# Mutations at the interface of a minibinder and the arginine repressor

The surface that the binder covered on the Haemophilus influenzae arginine repressor comprised a strand edge, a neighbouring helix rich in hydrophobic residues, and a second helical patch of leucines and charged side chains. The 71-residue starting design paired its first strand with that edge, laid its helix against the hydrophobic helix, and reached the second patch with its second strand. All structures were predicted, and each binding outcome was computed from the modelled interface rather than measured.

Target sequence: MVFSTKGGALAKMLPLYKWGLGGKLGNGEQYFPWIALEDMVNGILFLLDHSKCRGAFNFSAPNPIKQHKFNRTLARILKRPAFTTIPKWLLHFMLGERANLLLESQNVVPEKLLNSGFQFQYSDCKNYLEEILKNK

Starting binder: HITIYHQMMRGGFHFTVRIDLVRERRGWRVRIVVEPDEPDDSEAGRRGAAEVRREAEAIVERAIDAWRARQ

Predicted complex (target, then binder):
């Protein structure tokens, strides 16, 4: 997920957390792959500048975050309670098979990009969220 | 040639974005493919795919513009 306050998944989740309705999805142990917008842009630029970089690259931040840590971080920044827990069976009842998108762990590591020497500006999701949300 | 994979989620749909970059003599040729991870023909799914495509295009355009300025 590319995190930004103007669009994307983060922008759609913020109202729930601002209303105090944030919480765990299932047990909250699933990993969310994320990448800062700045790192997405700079990573592409890096590959364009380095003529020996060829083949397929996965673009994701090197430190994926567990859903429960993401939930706690967001709640703390927004100063709202986030004690809701949505069990797996209720998600399946409400969303059908789309619930799997929220419950599946996606621990993606950008090995080839890191091995090419690219240095992420934002490797820690907590620090990035604090920066982009500090005026909210 | 360079291939970039990234996963995006929009409107309850999960998309895989593939960005192909091919070096040309004076620039780069770009191909962006957005595929839903599950088959879908709904209007919400098509709207989500269009949003994801526009976001990916903007990101690539920013990167290429920065590259061009360095030449």
């Amino acid at each position: 997920m590319v995190f930004s306050t103007k669009g994307g998944a983060l922008a759609k989740m913020l109202p729930l957390y601002k209303w105090g309705l944030g919480g765990k999805l299932g047990n909250g142990e699933q990993y969310f792959p994320w990448i800062a917008l700045e790192d997405m842009v700079n990573g592409i630029l890096f590959l364009l500048d380095h003529s020996k970089c060829r083949g397929a690259f996965n673009f994701s931040a090197p430190n994926p975050i567990k859903q429960h840590k993401f939930n706690r971080t967001l709640a703390r920044i927004l100063k709202r309670p986030a004690f809701t827990t949505i069990p797996k069976w209720l998600l399946h009842f409400m969303l059908g098979e789309r619930a799997n998108l929220l419950l599946e762990s996606q621990n993606v590591v950008p090995e080839k990009l890191l091995n090419s020497g690219f240095q992420f500006q934002y490797s820690d999701c907590k620090n990035y969220l604090e920066e982009i949300l500090k005026n909210k | 040639h360079i291939t970039i994979y990234h996963q995006m989620m929009r409107g309850g749909f999960h998309f895989t974005v593939r960005i192909d970059l091919v070096r040309e003599r004076r620039g780069w040729r770009v191909r962006i493919v957005v595929e839903p991870d599950e088959p879908d023909d709904s209007e919400a799914g098509r709207r989500g795919a269009a949003e994801v495509r526009r976001e990916a295009e903007a990101i690539v355009e920013r990167a290429i513009d920065a590259w061009r300025a360095r030449q």

Each variant was made from the current lead, initially the starting design, and compared with it. Mutations were carried forward only when a variant ranked better. Residues belong to the binder unless assigned to the target.

## The paired strand and its flanks

The first variant combined Thr3 to Leu, Tyr5 to Ile and Glu38 to Asn, and ranked about the same. Both strand positions kept their backbone hydrogen bonds, which spanned target Gly55, Phe57 and Phe59. Position 5 lost contact with target Ala56, while loop residue 38 no longer placed a negative charge near target Glu97.

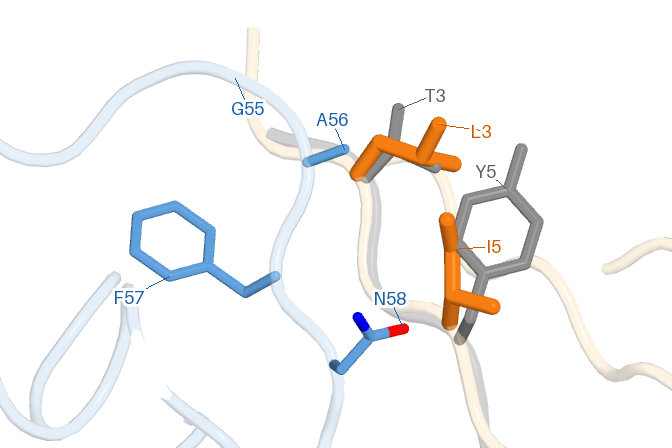
Tyr5 to Ile and Thr3 to Leu, with old side chains gray, new ones orange, and target Gly55, Ala56, Phe57 and Asn58 blue. Here and below, any dashes link polar atoms that lie close in one sampled model; the text follows the consensus of the predictions, so the two can differ.

With His1 to Gln, Gln7 to Pro and Ala56 to Met, computed binding went up, and this variant became the current lead. Gln1 and Pro7 preserved their backbone bonds to the target, and the proline ring also met target Pro33. From the helix, Met56 grazed target Val2 and Met40. The added nonpolar contact may have helped, although no single mutation could be credited.

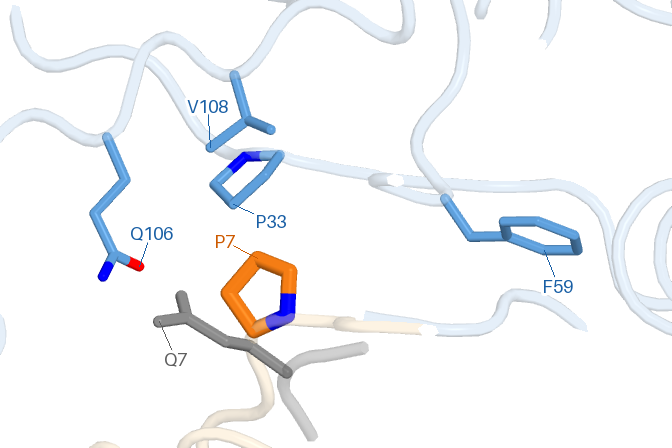
Gln7 to Pro among target Pro33, Phe59, Gln106 and Val108.

Thr3 to Ile, Arg10 to Gly and His14 to Pro left computed binding essentially unchanged. Ile3 reproduced the threonine's contacts, and Gly10 removed a positive charge near target Lys12. On the second strand, Pro14 still rested against target Leu101 but lost the hydrogen bond to its backbone.

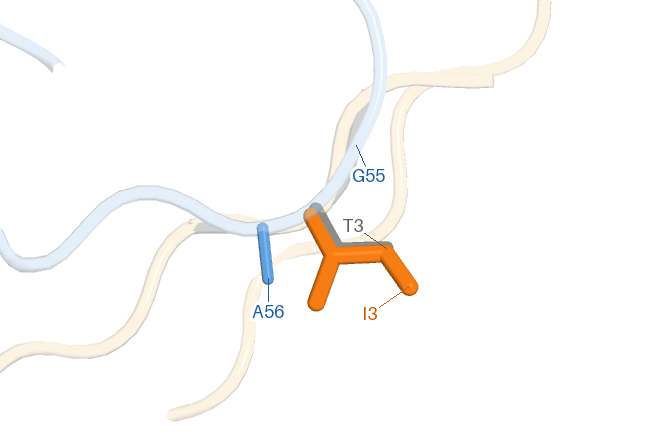
Thr3 to Ile beside target Gly55 and Ala56.

A variant carrying Ile2 to Val, His14 to Tyr and Ile19 to Tyr ranked worse. Tyr14 and Tyr19 gained packing with target Leu102 and Met40, respectively, but the shorter Val2 no longer reached target Arg54. His6 also lost target Val2, Ile35 and its hydrogen bond to Phe59, perhaps because the bulky Tyr19 disturbed its surroundings.

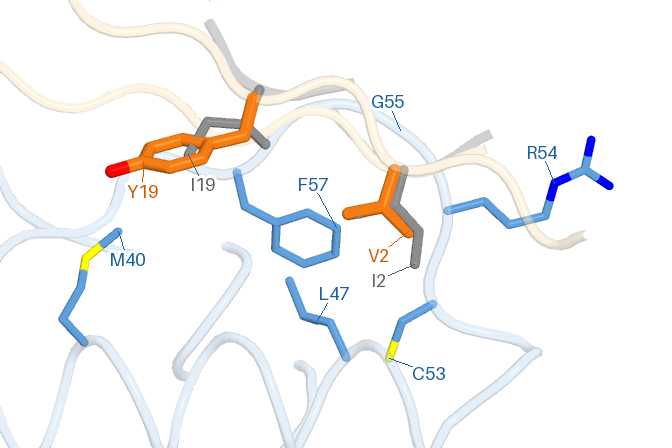
Ile2 to Val and Ile19 to Tyr with target Met40, Leu47, Arg54 and Phe57.

The ranking held steady after His6 to Val, Phe13 to Tyr and Glu51 to Trp. Val6 retained only target Met40, giving up hydrogen bonds to the backbone of target Met1 and Phe59. Tyr13 added a hydrogen bond to target Arg98, while helical Trp51 exchanged a salt bridge with target Lys12 for contact with target Gly8. Gains and losses may have cancelled.

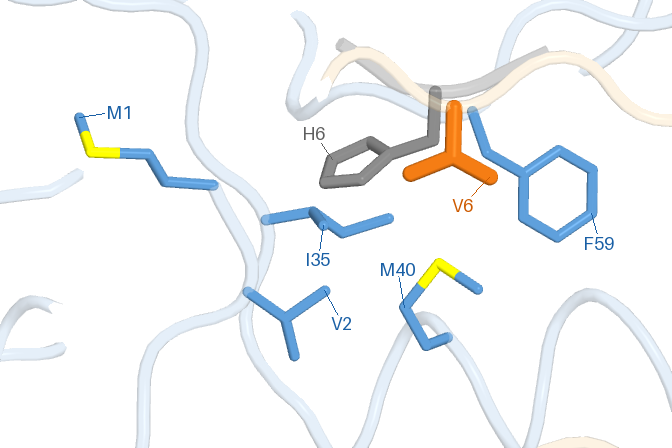
His6 to Val amid target Met1, Val2, Ile35, Met40 and Phe59.

His14 to Phe, Arg26 to Asp and Met56 to Ala made no appreciable difference to computed binding. Phe14 lost the histidine's hydrogen bond but spanned target Leu101 and Leu102. Loop position 26 had no stable target contact in either form, and Ala56 gave up only the methionine's marginal ones.

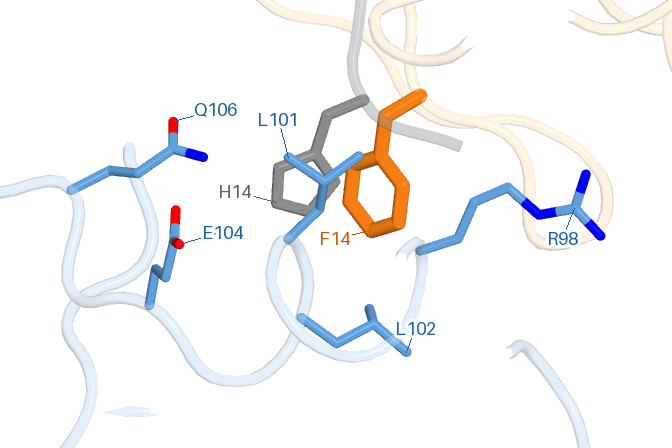
His14 to Phe near target Arg98, Leu101 and Leu102.

Met8 to Phe, Ile19 to Thr and Arg62 to Lys together ranked level with the current lead. On the first strand, Phe8 made fuller contact with target Val2, whereas Thr19 lost a faint contact with target Met40. Helical Lys62 lay against target Val41 as arginine had, consistent with both having a long aliphatic stem.

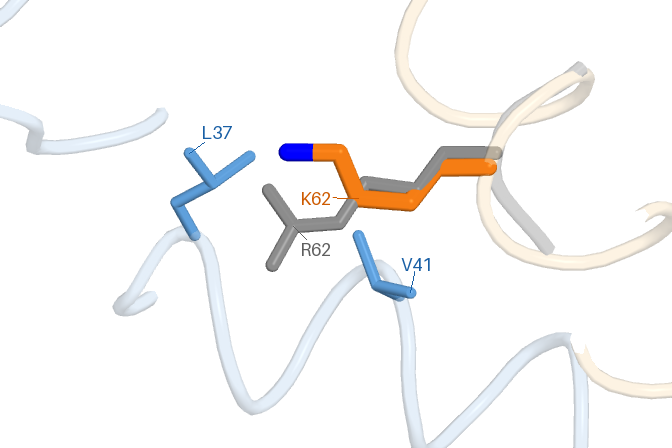
Arg62 to Lys beside target Leu37 and Val41.

## The hydrophobic face between strand and helix

Computed binding went down with Ile2 to Leu, Ile4 to Ser and Arg10 to Tyr. Ile4 had bridged target Leu47 and Phe59, but the small, polar serine reached only the latter. Leu2 traded target Phe57 for Cys53, Tyr10 merely brushed target Lys12, and Gln1 lost its backbone bond to target Gly55. Poorer anchoring of the first strand was a plausible cause.

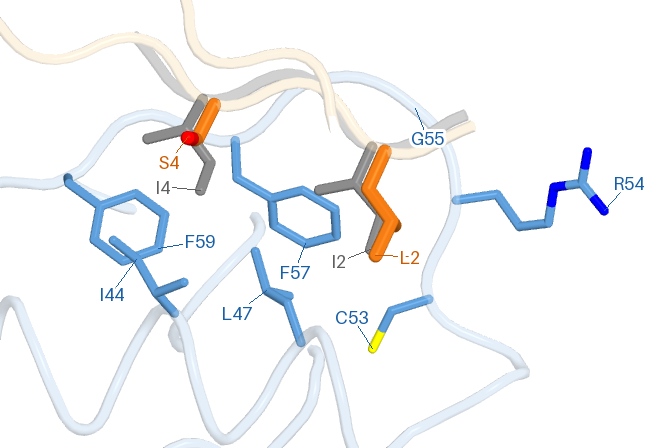
Ile2 to Leu and Ile4 to Ser with target Leu47, Cys53, Phe57 and Phe59.

The combination of His6 to Glu, Glu38 to Asp and Arg70 to Val ranked better and became the current lead. Glu6 kept a hydrogen bond to the backbone of target Met1, lost target Ile35, and leaned against target Phe59 instead of bonding to it. Asp38 remained peripheral, while helical Val70 gave up target Leu45 and a salt bridge with target Asp49. These changes, largely losses, did not readily explain the improvement.

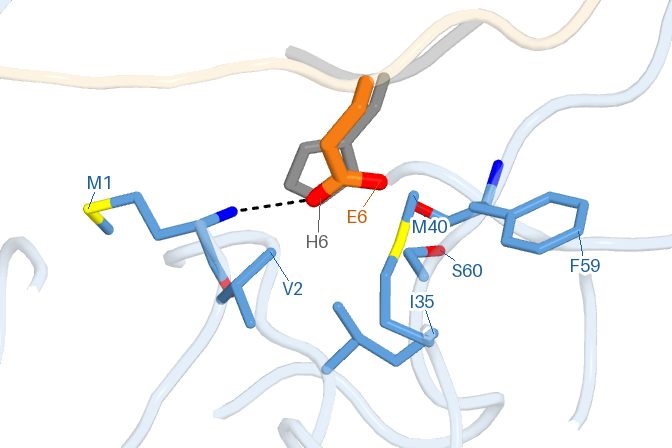
His6 to Glu among target Met1, Val2, Ile35, Met40 and Phe59.

Ile2 to Ala, Ile59 to Val and Ile64 to Leu left the ranking much as it was. Ala2 kept target Phe57 but released target Leu47, which binder Leu21 now contacted, possibly in compensation. Along the helix, Val59 lost target Val2 and Leu37 while gaining Val41, and Leu64 settled against target Leu48.

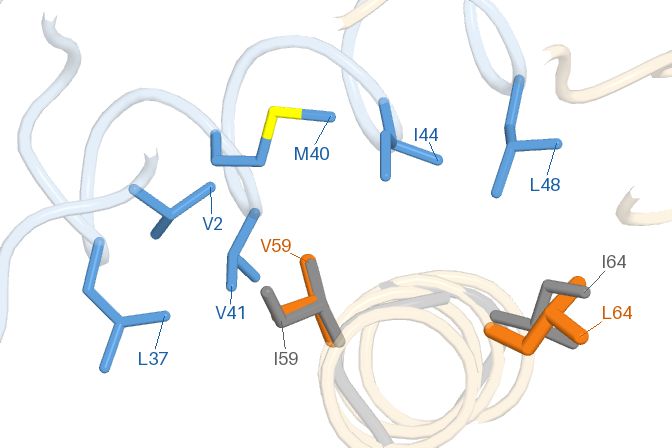
Ile59 to Val and Ile64 to Leu with target Leu37, Met40, Val41 and Leu48.

After Ile4 to Phe, Met56 to Phe and Ala63 to Leu, computed binding went down sharply. The complex could not be modelled reliably, so the new contacts were unknown. Ile4 had faced target Leu47 and Phe59, Met56 target Met40, and Ala63 target Val41 and Ile44. Enlarging all three probably overfilled this hydrophobic region.

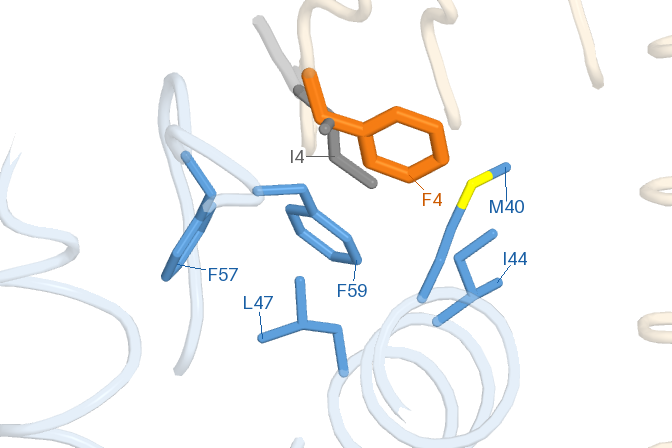
Ile4 to Phe with target Met40, Ile44, Leu47, Phe57 and Phe59.

The variant with Ile4 to Leu, Arg10 to Asn and Ile64 to Asp ranked worse. Like serine, Leu4 kept target Phe59 but lost Leu47, suggesting that shape mattered as well as hydrophobicity. Asn10 replaced packing against target Gly8 and Lys12 with a hydrogen bond to the lysine. Asp64 put a charge where isoleucine had skimmed target Leu48, another possible cost.

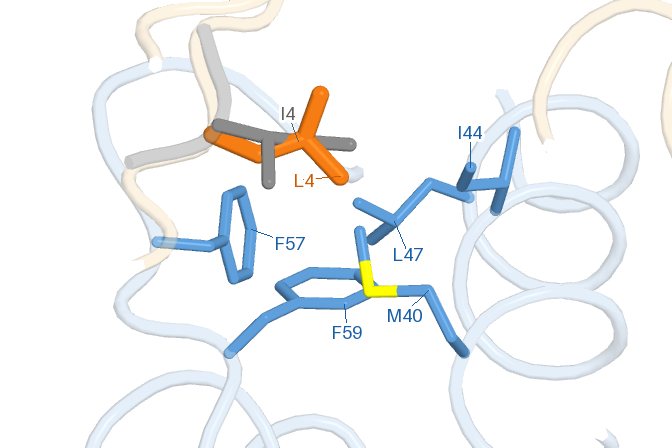
Ile4 to Leu amid target Ile44, Leu47, Phe57 and Phe59.

Phe13 to Trp, Val60 to Phe and Arg62 to Met sent computed binding down. Trp13 still lay against target Arg98, and on the helix Phe60 engaged target Ile44 more fully while Met62 added target Leu37. The contacts offered no clear reason for the decline.

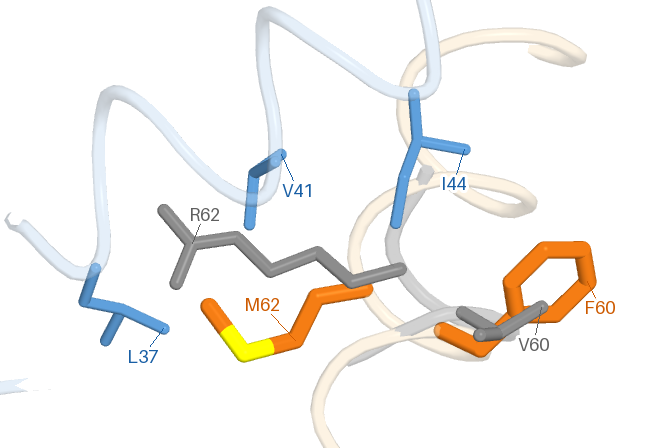
Arg62 to Met and Val60 to Phe beside target Leu37, Val41 and Ile44.

## The strands and their adjoining loops

Computed binding stayed about the same with Ile2 to Leu, Arg10 to Glu and Glu51 to Lys. Leu2 kept target Leu47 and Phe57 and added Cys53 and Arg54. Glu10 formed a salt bridge with target Lys12, but Lys51 brought a positive charge near that same residue, so the repulsion may simply have moved.

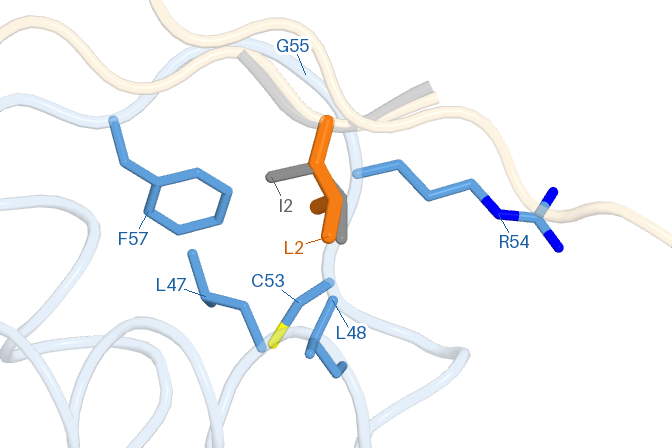
Ile2 to Leu near target Leu47, Cys53, Arg54 and Phe57.

Ile4 to Thr, Tyr5 to Asp and Phe13 to His produced a variant that ranked far worse. No dependable binding arrangement emerged. The original residues had covered target Leu47, Phe59, Ala56 and Arg98, and smaller, more polar replacements may have undermined that packing. Aspartate also tends to be unfavourable within strands.

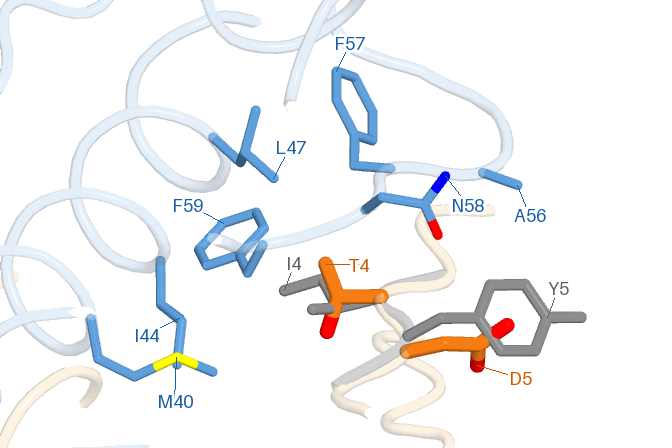
Tyr5 to Asp and Ile4 to Thr, laid onto the current lead's pose, with target Leu47, Ala56, Phe57 and Phe59.

With Gly12 to Phe, His14 to Pro and Asp38 to Ile, computed binding went up, giving a new current lead. Both loop positions had previously only skirted the target. Phe12 now reached target Leu95 and Leu102, Ile38 lay along target Glu97, Arg98 and Leu101, and Pro14 met target Arg98 and Leu101. Since Pro14 had appeared earlier in a neutral variant, the hydrophobic loop residues seemed likelier contributors, though neither was tested alone.

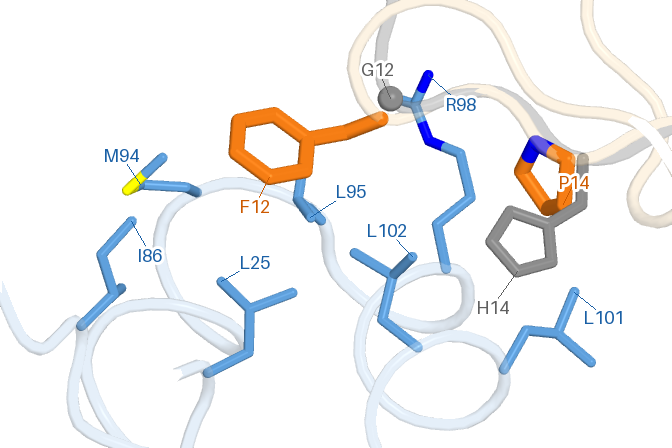
His14 to Pro and Gly12 to Phe among target Leu95, Arg98, Leu101 and Leu102.

A variant combining Ile4 to Pro, Phe13 to Met and Glu51 to Gln ranked far worse. Its placement on the target was uncertain. Proline in the middle of the paired strand may have distorted the backbone, although the variant also lacked the ring that had covered target Arg98 and the charge that had paired with target Lys12.

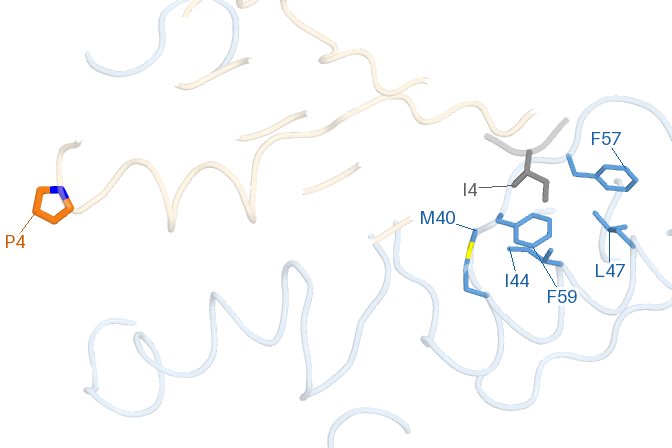
Ile4 to Pro, superimposed on the current lead's pose, with target Ile44, Leu47, Phe57 and Phe59.

Following Tyr5 to Arg, Glu6 to Gln and Phe13 to Tyr, computed binding went down. Arg5 lost target Ala56 and the backbone bond to target Phe59, Gln6 lost the hydrogen bond to target Met1, and Pro7 parted from target Pro33. Tyr13 kept its contact with target Arg98, so a loosened first strand appeared the likelier explanation.

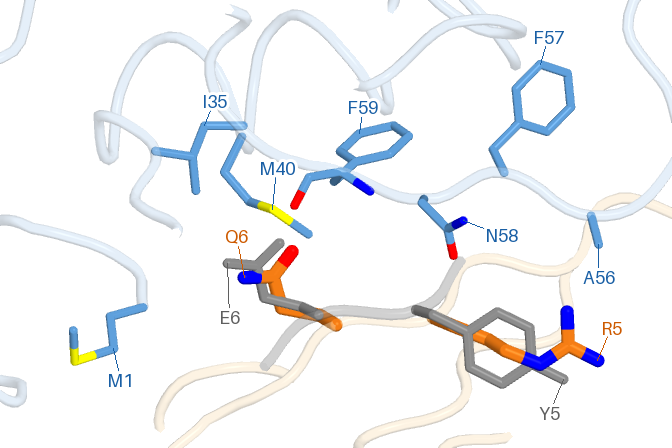
Glu6 to Gln and Tyr5 to Arg with target Met1, Met40, Ala56, Phe57 and Phe59.

## The interface as a whole

The best design ranked far better than the starting one. It carried His1 to Gln, His6 to Glu, Gln7 to Pro, Gly12 to Phe, His14 to Pro, Glu38 to Ile (by way of Asp), Ala56 to Met and Arg70 to Val, and its interface was predicted with confidence.

Final binder: QITIYEPMMRGFFPFTVRIDLVRERRGWRVRIVVEPDIPDDSEAGRRGAAEVRREMEAIVERAIDAWRAVQ

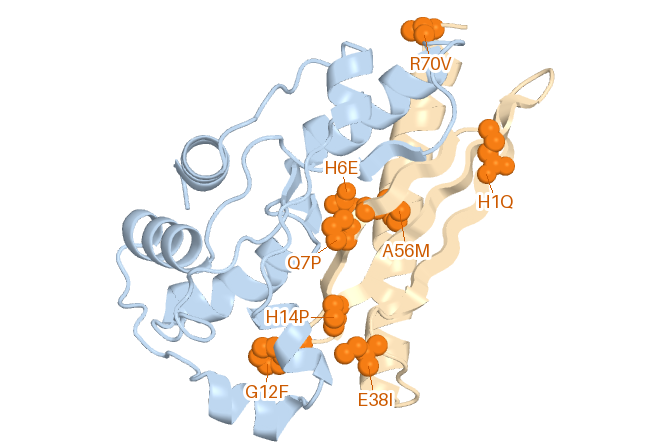
The final complex, with the target pale blue, the binder pale orange and side chains that differ from the start as orange spheres.

The predictions favoured a binder strand paired with target Gly55, Phe57 and Phe59. Along it, Ile4 spanned target Leu47 and Phe59, Tyr5 covered target Ala56, Glu6 bonded to target Met1, and Pro7 met target Pro33. They also favoured nonpolar residues at binder positions 12, 13, 14 and 38 over the target patch of Leu95, Arg98, Leu101 and Leu102. On the binder's helix, Met56, Ile59, Trp67 and the small Ala63 and Ala66 matched the target's hydrophobic helix.

The computed rankings argued against enlarging several side chains facing that helix at once, and against replacing Ile4 or putting a charge at position 5. Every such variant ranked worse, though always with accompanying mutations. Salt bridges appeared less important, as those to target Lys12 and Asp49 were each lost without a net penalty. Overall, the predictions favoured intact strand pairing flanked by closely fitted hydrophobic side chains.